The starting design was an antibody Fv set against a pyridoxamine 5'-phosphate oxidase family protein from Georgenia yuyongxinii. Every structure and binding verdict here came from computation, not from experiment. Residues are numbered sequentially along each chain, not by an antibody scheme.

Target sequence: MSIKVEVAELGAAMAEHDFAYLLSPGQERPHVVALVPRLVGGELVLDSPGRSALALAGDHPAVTLVFPPRQASGFTLIVDGVVRAVDAESDSSGVPTLTVVPAHAILHRPAVRTS

Starting design: VH: QVQLPESGPRLVKPSETLSLTCSVSGESISISKYAWTWIRQHPGKGLEWIGNIFNSGRTNYSPSLKTRLTISIDTSKNQFYLRLNSATAADTAVYYCARGANIERKSGYGINGLEVWGQGTTVTVSS VL: DIVMTQSPLSLPVTPGEPASISCRSSQSLTKKGGIPFLDWYLQKPGQSPQLLIYLNKYRFSGVPDRFSGSGSGTYFTLKISRVEAEDVGVYYCMQHLQTPLTFGQGTKVEIK

Predicted complex (target, then binder):
Amino acid sequence: MSIKVEVAELGAAMAEHDFAYLLSPGQERPHVVALVPRLVGGELVLDSPGRSALALAGDHPAVTLVFPPRQASGFTLIVDGVVRAVDAESDSSGVPTLTVVPAHAILHRPAVRTS
Amino acid sequence: QVQLPESGPRLVKPSETLSLTCSVSGESISISKYAWTWIRQHPGKGLEWIGNIFNSGRTNYSPSLKTRLTISIDTSKNQFYLRLNSATAADTAVYYCARGANIERKSGYGINGLEVWGQGTTVTVSS
Amino acid sequence: DIVMTQSPLSLPVTPGEPASISCRSSQSLTKKGGIPFLDWYLQKPGQSPQLLIYLNKYRFSGVPDRFSGSGSGTYFTLKISRVEAEDVGVYYCMQHLQTPLTFGQGTKVEIK
């Protein structure tokens, strides 16, 4: 079961979730890291996404954020986006960041088994 | 709501310096991690990328213009600039500033989408 | 430099018809396993260019879903499923895999 989430409503959907997995395309397997995205001005800011996610972002900017439900019966929020920027740690937070522009979002729940 | 008005002289004499200003409104270029870009369009022709600057001051220049070209930024005025030395009639064009999203790339710099464009300013290089 | 070649250069259309514009690059715009570094822009008469499609297939904010991009490697297509009068202008593809960033020659779309 999938329900489209308009990008303008993303903040409300994210408020029902605690964290996300960032999925970055890899050569053989996707790279996955857990983090807490911040929504700033309609964009997703990802603090300390890890060396691999940073290295992949330049050549593979299309990423997915998967917000698992708080409860097993809840919806997973899945956000597809494009990395727009990498922020160097030289003079602000002291940690690197990725900025992701959301392009598409859904709420997803597994089909109920009847057997 | 981000706007990028271009300004500067419309007429430049040959051998003089073509100088343009892009004034950024609706966001701060001291914080934003965009590629601040110059594009031109010759009369009746297509689009030509000139170069860009990041808020750090790092630049990328078109190889055909590099020896005459300076792009600079003043974050306190929220502006970035184009200087093209030794102007010729071949530099007559409409000049646009644009905001490009930037992605760090292994081999250097890239621009990911020219999302916001200025209105364009016509510069004529003529005696 | 990567050369971008568009076809056709002129495309007369009737409102309600589909339209298709192709763009060919002199070398692949796709990194291994990745998305093509290709954008599409529209310059309406008397206006600045505007972004339509970035990274080959993502519609920019506010762009109607009648616009779609496809292709890979060195060959890319912009499709308009049902042309409207407001869609007239010059369409450009642009690669940003490497500097210098380069545009196609443009495809002028106009009403028959």
């Amino acid at each position: 079961m999938s329900i489209k989430v308009e990008v303008a409503e993303l903040g409300a959907a994210m408020a029902e979730h605690d964290f996300a997995y960032l999925l970055s395309p890899g050569q053989e397997r996707p790279h996955v890291v857990a983090l807490v995205p911040r929504l700033v001005g309609g964009e997703l800011v990802l603090d300390s996404p890890g060396r691999s996610a940073l290295a992949l972002a330049g050549d593979h900017p299309a990423v997915t954020l998967v917000f698992p439900p708080r409860q097993a019966s809840g919806f997973t929020l899945i956000v597809d986006g494009v990395v727009r920027a990498v922020d160097a740690e030289s003079d602000s937070s002291g940690v690197p960041t990725l900025t992701v522009v959301p392009a598409h979002a859904i709420l997803h729940r597994p089909a109920v088994r009847t057997s | 709501q981000v706007q990028l008005p271009e300004s500067g002289p419309r007429l430049v004499k040959p051998s003089e310096t073509l100088s343009l200003t892009c004034s950024v409104s609706g966001e701060s270029i001291s914080i934003s991690k965009y590629a601040w870009t110059w594009i031109r369009q010759h009369p009746g022709k297509g689009l030509e990328w000139i170069g860009n600057i990041f808020n750090s001051g790092r630049t990328n220049y078109s190889p055909s213009l590099k020896t005459r070209l300076t792009i600079s930024i003043d974050t306190s005025k929220n502006q970035f600039y184009l200087r093209l030395n030794s102007a010729t009639a071949a530099d007559t064009a409409v000049y646009y500033c644009a905001r490009g999203a930037n992605i760090e790339r292994k081999s250097g710099y890239g621009i990911n989408g020219l999302e916001v464009w200025g209105q364009g300013t016509t510069v004529t290089v003529s005696s | 430099d990567i050369v971008m070649t568009q076809s056709p250069l002129s495309l007369p259309v009737t409102p309600g018809e589909p339209a298709s514009i192709s763009c060919r690059s002199s070398q692949s715009l796709t990194k291994k396993g990745g998305i093509p570094f290709l954008d599409w822009y529209l310059q309406k008469p008397g206006q600045s260019p505007q972004l339509l499609i970035y990274l080959n297939k993502y519609r920019f904010s506010g762009v109607p879903d009648r616009f779609s991009g496809s292709g890979s490697g060195t060959y890319f297509t912009l499709k308009i499923s049902r042309v409207e009068a407001e869609d007239v202008g010059v369409y450009y593809c642009m690669q940003h895999l490497q500097t210098p960033l380069t545009f196609g020659q443009g495809t002028k779309v106009e009403i028959k």

The Fv sat across a target strand, running from Val82 to Asp87, and a neighboring helix and loop. In heavy-chain CDR-H3, Ile103 lay against target Gly58, Val83 and Arg84, while Asn102 and Glu104 made backbone hydrogen bonds to target Arg84 and Gly58, respectively. Heavy-chain Tyr34 and Ala101 also met that arginine, and heavy-chain Lys33 formed a salt bridge with target Asp87. The light chain covered target Asp59, Pro61, Ala62, Val82 and Ala103.

## Design 1

Heavy-chain p.Arg105Asn with light-chain p.Lys31Phe and p.Lys32Tyr was computed to be strongly unfavorable. Heavy-chain Arg105 had rested on target Gly58 and light-chain Lys31 on target Asp59, while light-chain Lys32 grazed target Gln27 and His60. The variant could not be placed reliably. Removing three positive charges near an aspartate may have been costly, but no substitution could be blamed individually.

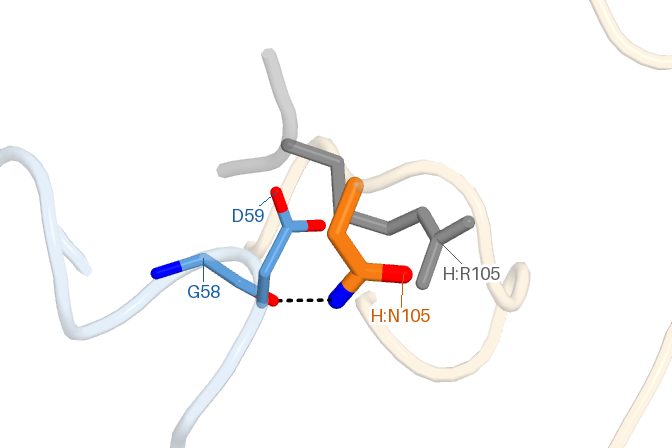
Heavy-chain p.Arg105Asn beside target Gly58 and Asp59, with the old side chain gray, the new one orange and target residues blue. Dashes in these pictures mark polar contacts in a single prediction; a bond that most other predictions lack is treated as absent in the text.

## Design 2

Combining heavy-chain p.Ile103Phe with light-chain p.Lys32Tyr and p.Gly34Thr was expected to hurt badly. No dependable pose emerged. Heavy-chain Ile103 had fitted between the target's helix and strand, where a rigid ring might lack room. Both light-chain residues had only brushed target His60 or its surroundings, though losing a glycine could also have strained CDR-L1.

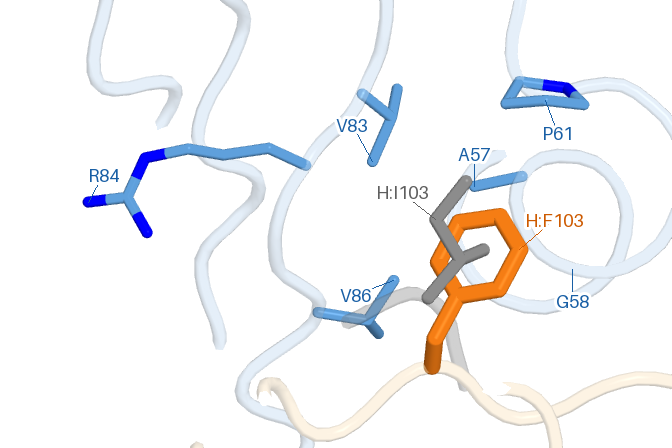
Heavy-chain p.Ile103Phe among target Gly58, Val83 and Arg84.

## Design 3

On its own, heavy-chain p.Asn112Ser was computed to be favorable, and this design became the current lead. The asparagine had skimmed target Val82 and Val83, whereas the serine made no lasting contact. Elsewhere, heavy-chain Arg105 gained a salt bridge with target Asp59. The benefit was probably indirect, with the smaller residue letting CDR-H3 settle differently.

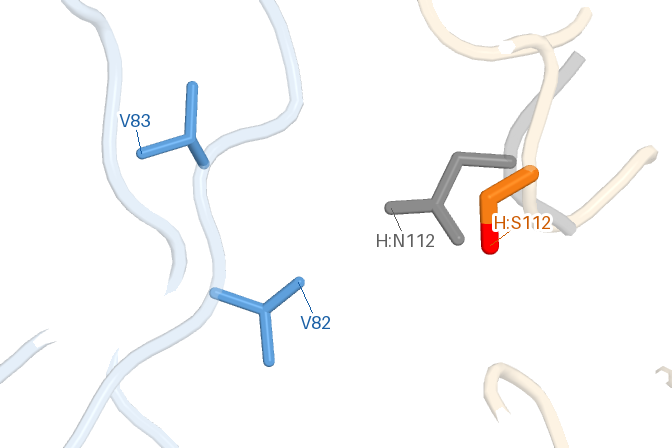
Heavy-chain p.Asn112Ser near target Val82 and Val83.

## Design 4

Heavy-chain p.Ile103Pro was expected to hurt severely. The isoleucine had touched target Gly58, Val83 and Arg84, and with proline the complex had no trustworthy arrangement. Proline has less reach, restricts the backbone and lacks an amide hydrogen, any of which could have disrupted this loop. As a lone substitution, it showed that the position itself was sensitive.

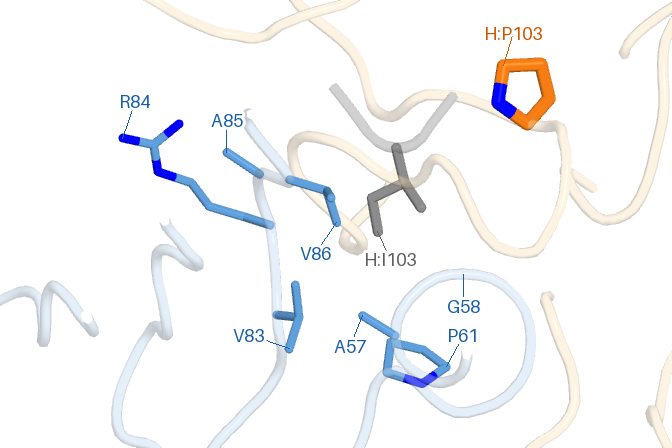
Heavy-chain p.Ile103Pro, laid onto the earlier pose, with target Gly58, Val83 and Arg84.

## Design 5

Heavy-chain p.Lys106Pro was computed to be roughly neutral and was not retained. The lysine had no persistent target partner, and the proline only grazed target Asp59. The loop apparently tolerated proline here, where there was little contact to lose.

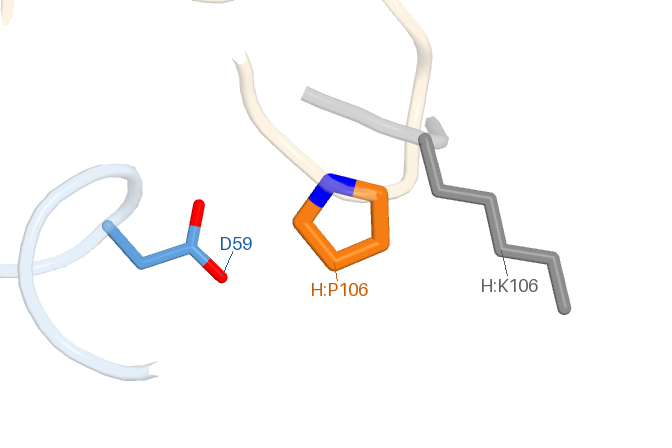
Heavy-chain p.Lys106Pro near target Asp59.

## Design 6

Together, heavy-chain p.Ala101Pro and p.Ile103Asp were computed to be highly unfavorable. Both original residues had leaned on target Arg84, and the variant found no convincing pose. Aspartate might have seemed a partner for that arginine, but it also put a charge where isoleucine had covered target Gly58 and Val83. The cost of burying that charge could not be separated from the effect of the proline.

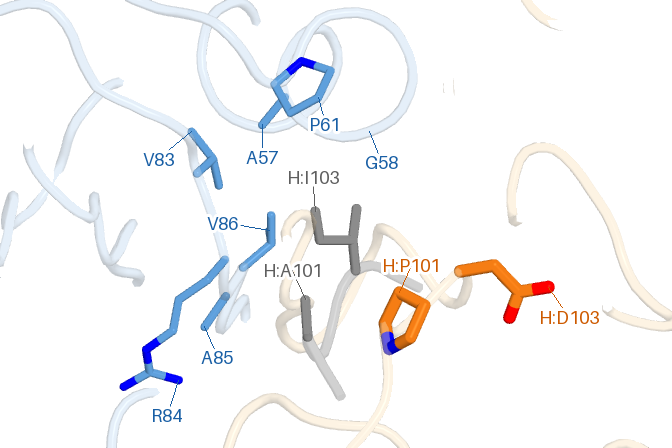
Heavy-chain p.Ile103Asp and p.Ala101Pro, laid onto the earlier pose, with target Gly58, Val83 and Arg84.

## Design 7

Heavy-chain p.Ala101Leu and p.Glu104Tyr, joined by light-chain p.Lys32Arg, were expected to hurt greatly. In the current lead, heavy-chain Ala101 met target Arg84, heavy-chain Glu104 no longer had a steady partner, and light-chain Lys32 just reached target His60. The variant's placement was uncertain, and these modest contacts did not explain so large a loss.

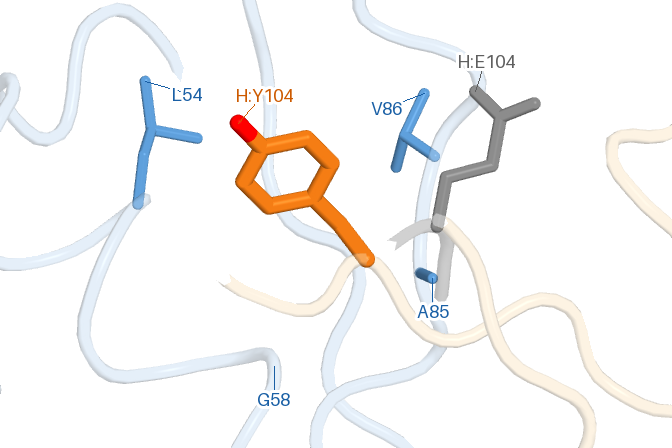
Heavy-chain p.Glu104Tyr near target Leu54, Gly58 and Val86.

## Design 8

The pairing of heavy-chain p.Tyr34Asn and light-chain p.Phe37Met was computed to be unfavorable. The tyrosine had lain against target Arg84, but the shorter asparagine lost touch. The phenylalanine had covered target Asp59 and Pro61, whereas methionine only brushed target Gly58 and Asp59.

Target Arg84 also lost its hydrogen bonds with heavy-chain Lys33 and Asn102 and ended up near the like charge of heavy-chain Arg99. Heavy-chain Ile103 left target Val83. A new hydrogen bond from the light-chain Gly33 backbone to target His60 did not compensate. Removing both rings seemed to loosen the wider interface.

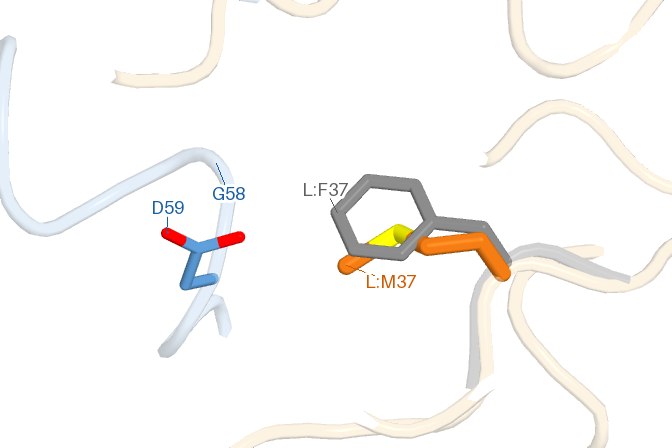
Light-chain p.Phe37Met beside target Gly58 and Asp59, with the old binder laid onto the new pose.

## Design 9

A large unfavorable change was computed for heavy-chain p.Tyr34Gln with light-chain p.Lys31Glu. No credible pose remained. The tyrosine had again supplied a ring against target Arg84, and the lysine had formed a salt bridge with target Asp59 in the current lead. Glutamate would probably repel that aspartate, although the lost ring may have contributed too.

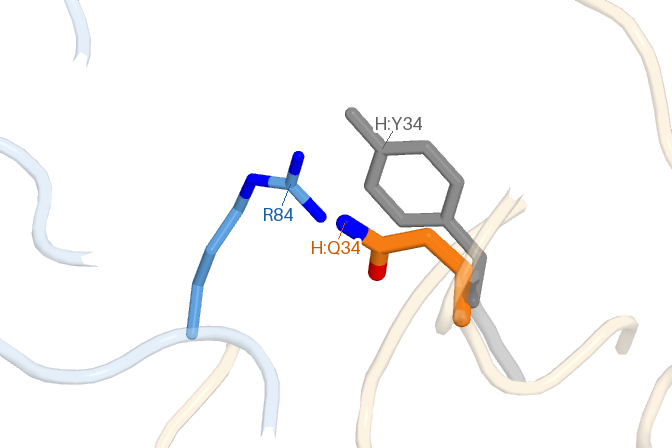
Heavy-chain p.Tyr34Gln, laid onto the earlier pose, beside target Arg84.

## Design 10

Heavy-chain p.Ala101Leu, p.Asn102Ser and p.Glu104Tyr were expected to help greatly, and all three entered the current lead. The pose shifted. Heavy-chain Leu101 kept the alanine's contact with target Arg84 and extended to Ala85. Where heavy-chain Asn102 had paired with the backbones of target Arg84 and Val86, Ser102 concentrated on Val86, bonding to its backbone through both main chain and side chain. Heavy-chain Tyr104, replacing an unengaged glutamate, also paired with that backbone and lay against target Val86 and Ala88.

Heavy-chain Lys33 traded its salt bridge with target Asp87 for one with Glu43, lost its backbone bond to Arg84 and settled against Ala85. Heavy-chain Ser32 took up a hydrogen bond to target Asp87, and heavy-chain Tyr34 left target Arg84.

The leucine and tyrosine had both appeared in design 7, which lacked the serine and carried light-chain p.Lys32Arg. Their value therefore depended on context. Perhaps the small serine allowed a strand pairing that gave the larger side chains room.

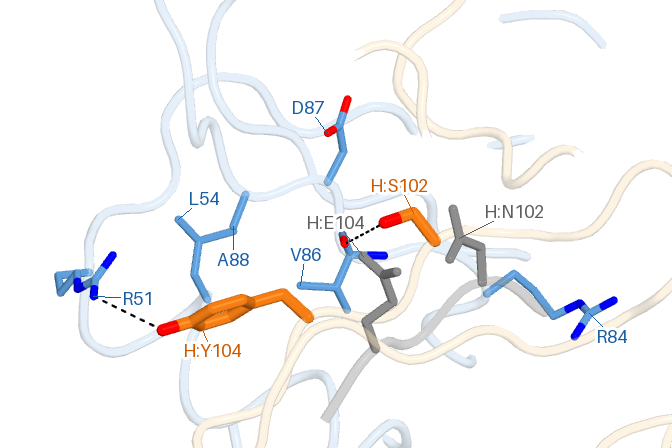
Heavy-chain p.Asn102Ser and p.Glu104Tyr near target Leu54, Arg84, Val86 and Ala88.

## Design 11

Heavy-chain p.Ser56Ala and p.Arg58Asn with light-chain p.Tyr54Arg were computed to be very unfavorable. In CDR-H2, Ser56 had only skimmed target Asp91, and Arg58 had no stable contact. Light-chain Tyr54, a framework residue, now lay against target Arg84. Replacing it with arginine would bring like charges together, a plausible reason why the variant could not be positioned with confidence.

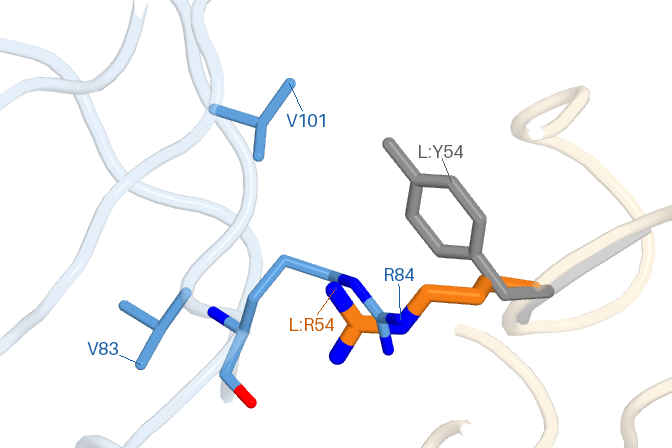
Light-chain p.Tyr54Arg, laid onto the earlier pose, near target Val83, Arg84 and Val101.

## Design 12

Taken alone, heavy-chain p.Ser56Ala was expected to make little difference, and the current lead stood. Serine had grazed target Asp91, and alanine grazed target Glu89 and Asp91. The hydroxyl seemed dispensable here, suggesting that the loss in design 11 involved one or both of its other substitutions.

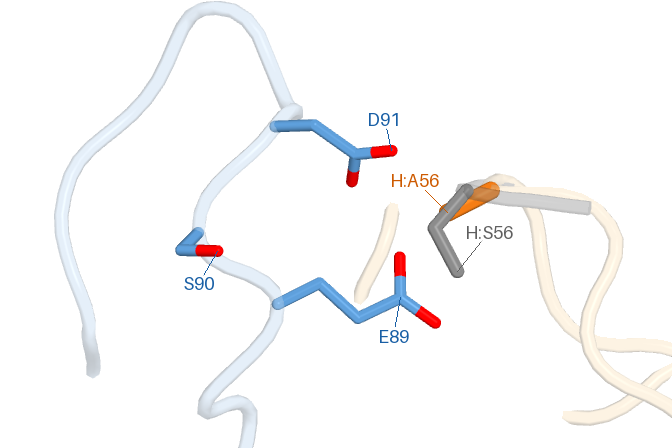
Heavy-chain p.Ser56Ala beside target Glu89, Ser90 and Asp91.

## Design 13

Heavy-chain p.Lys106Pro plus light-chain p.Lys32Arg was computed to be favorable, and both were carried forward. Neither lysine had held a steady contact. The proline now rested on target Ala55 in the helix, while the arginine lay against target His60 and hydrogen-bonded to it. Heavy-chain Tyr109 also gained contact with target Ala88.

Proline offers a compact nonpolar surface, and arginine a flat group rich in hydrogen-bond donors. Neither had been part of an improvement before, so the shifted pose may have brought their partners within reach. The credit belonged to the pair.

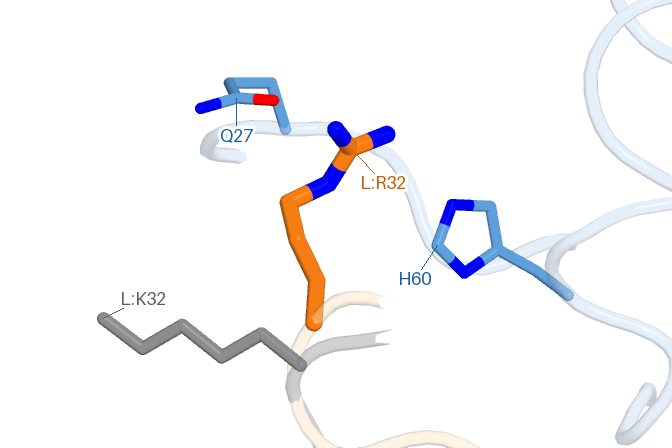
Light-chain p.Lys32Arg near target Gln27 and His60.

## Design 14

Heavy-chain p.Ser112Asp with light-chain p.Phe37Tyr was expected to hurt substantially. The serine had by now acquired a hydrogen bond to target Arg84, and the phenylalanine covered target Gly58, Asp59 and Pro61. The variant yielded no reliable complex. Aspartate could in principle pair with the arginine, but heavy-chain Glu115 already did so. Crowded charges or a poorly accommodated tyrosine hydroxyl might have been responsible.

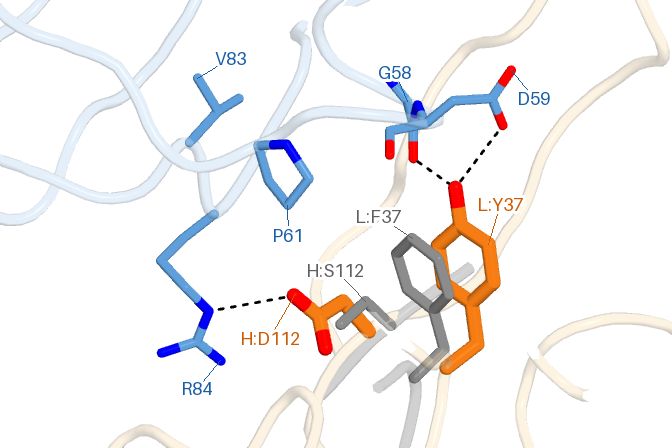
Light-chain p.Phe37Tyr and heavy-chain p.Ser112Asp with target Gly58, Asp59, Pro61 and Arg84.

## Design 15

Heavy-chain p.Leu101Pro, p.Pro106Glu and p.Tyr109Ser were computed to be sharply unfavorable. The leucine had covered target Arg84 and Ala85, the proline Ala55, and the tyrosine Ala88 and Glu89. Afterward the pose was unresolved. The combination probably stripped too much nonpolar surface from CDR-H3, and proline at position 101 may also have distorted the loop.

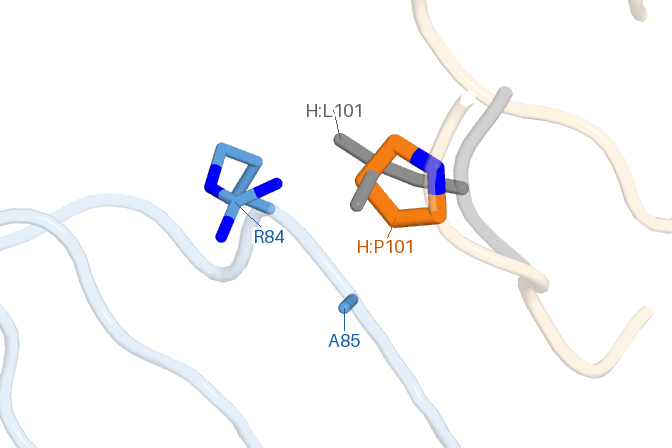
Heavy-chain p.Leu101Pro beside target Arg84 and Ala85.

## Design 16

Heavy-chain p.Ser56Tyr and p.Tyr104Asn were expected to hurt heavily. In the current lead, the serine hydrogen-bonded to target Glu89, while the tyrosine spanned target Leu54, Val86 and Ala88. No well-defined pose survived. Asparagine could in principle keep the backbone bond to target Val86 but could hardly cover that nonpolar patch. Added bulk at heavy-chain position 56 may also have interfered.

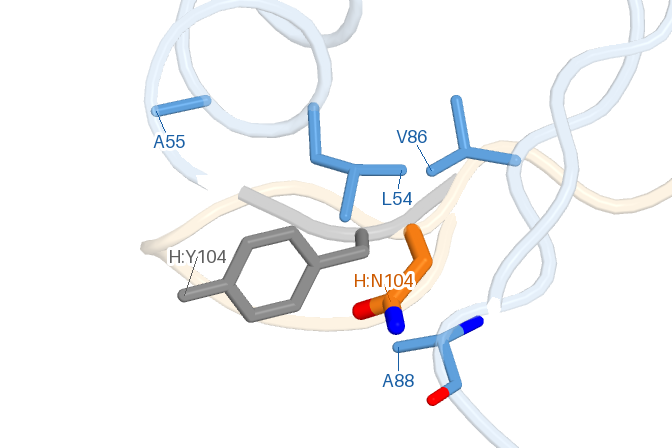
Heavy-chain p.Tyr104Asn among target Leu54, Ala55, Val86 and Ala88.

## What the target asked of a binder

Design 13 was the best overall, with a confidently modelled interface and a large predicted advantage over the start. It carried heavy-chain p.Ala101Leu, p.Asn102Ser, p.Glu104Tyr, p.Lys106Pro and p.Asn112Ser, and light-chain p.Lys32Arg.

Final design: VH: QVQLPESGPRLVKPSETLSLTCSVSGESISISKYAWTWIRQHPGKGLEWIGNIFNSGRTNYSPSLKTRLTISIDTSKNQFYLRLNSATAADTAVYYCARGLSIYRPSGYGISGLEVWGQGTTVTVSS VL: DIVMTQSPLSLPVTPGEPASISCRSSQSLTKRGGIPFLDWYLQKPGQSPQLLIYLNKYRFSGVPDRFSGSGSGTYFTLKISRVEAEDVGVYYCMQHLQTPLTFGQGTKVEIK

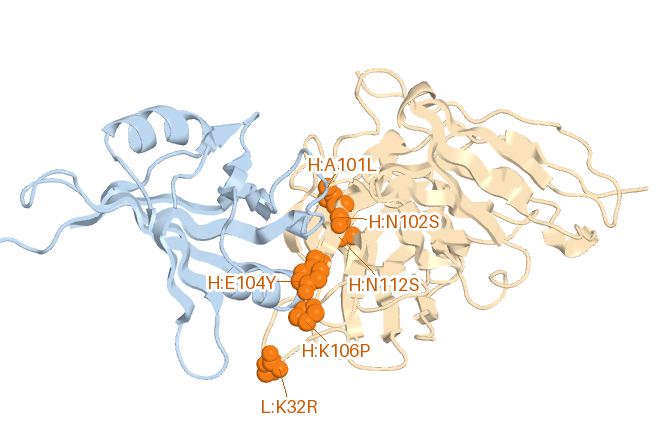
The whole final complex, with the target pale blue, the binder pale orange and the side chains that differ from the start as orange spheres.

The predictions favored a CDR-H3 that paired with the backbone of target Val86 and covered the nonpolar surface around it. In the heavy chain, that meant aliphatic Leu101 and Ile103, a small hydrogen-bonding Ser102, aromatic Tyr104 and Tyr109, and compact Pro106 against the helix. Light-chain Phe37 and Tyr58 added rings over target Pro61 and Val82, respectively.

Around this core, the favored side chains complemented the target's polar groups. Heavy-chain Arg105 and light-chain Lys31 met target Asp59, and light-chain Arg32 met target His60. Heavy-chain Lys33 and Arg58 paired with target Glu43 and Glu89, respectively. Target Arg84 was held by heavy-chain Ser112 and Glu115 and the ring of light-chain Tyr54.

The clearest thing to avoid was proline at heavy-chain position 103. With less certainty, because the substitutions came in groups, the predictions also disfavored a ring or charge there, proline at heavy-chain 101, and replacement of heavy-chain Tyr104 or light-chain Phe37. The same caution applied to removing positive charge near target Asp59 or adding it beside target Arg84.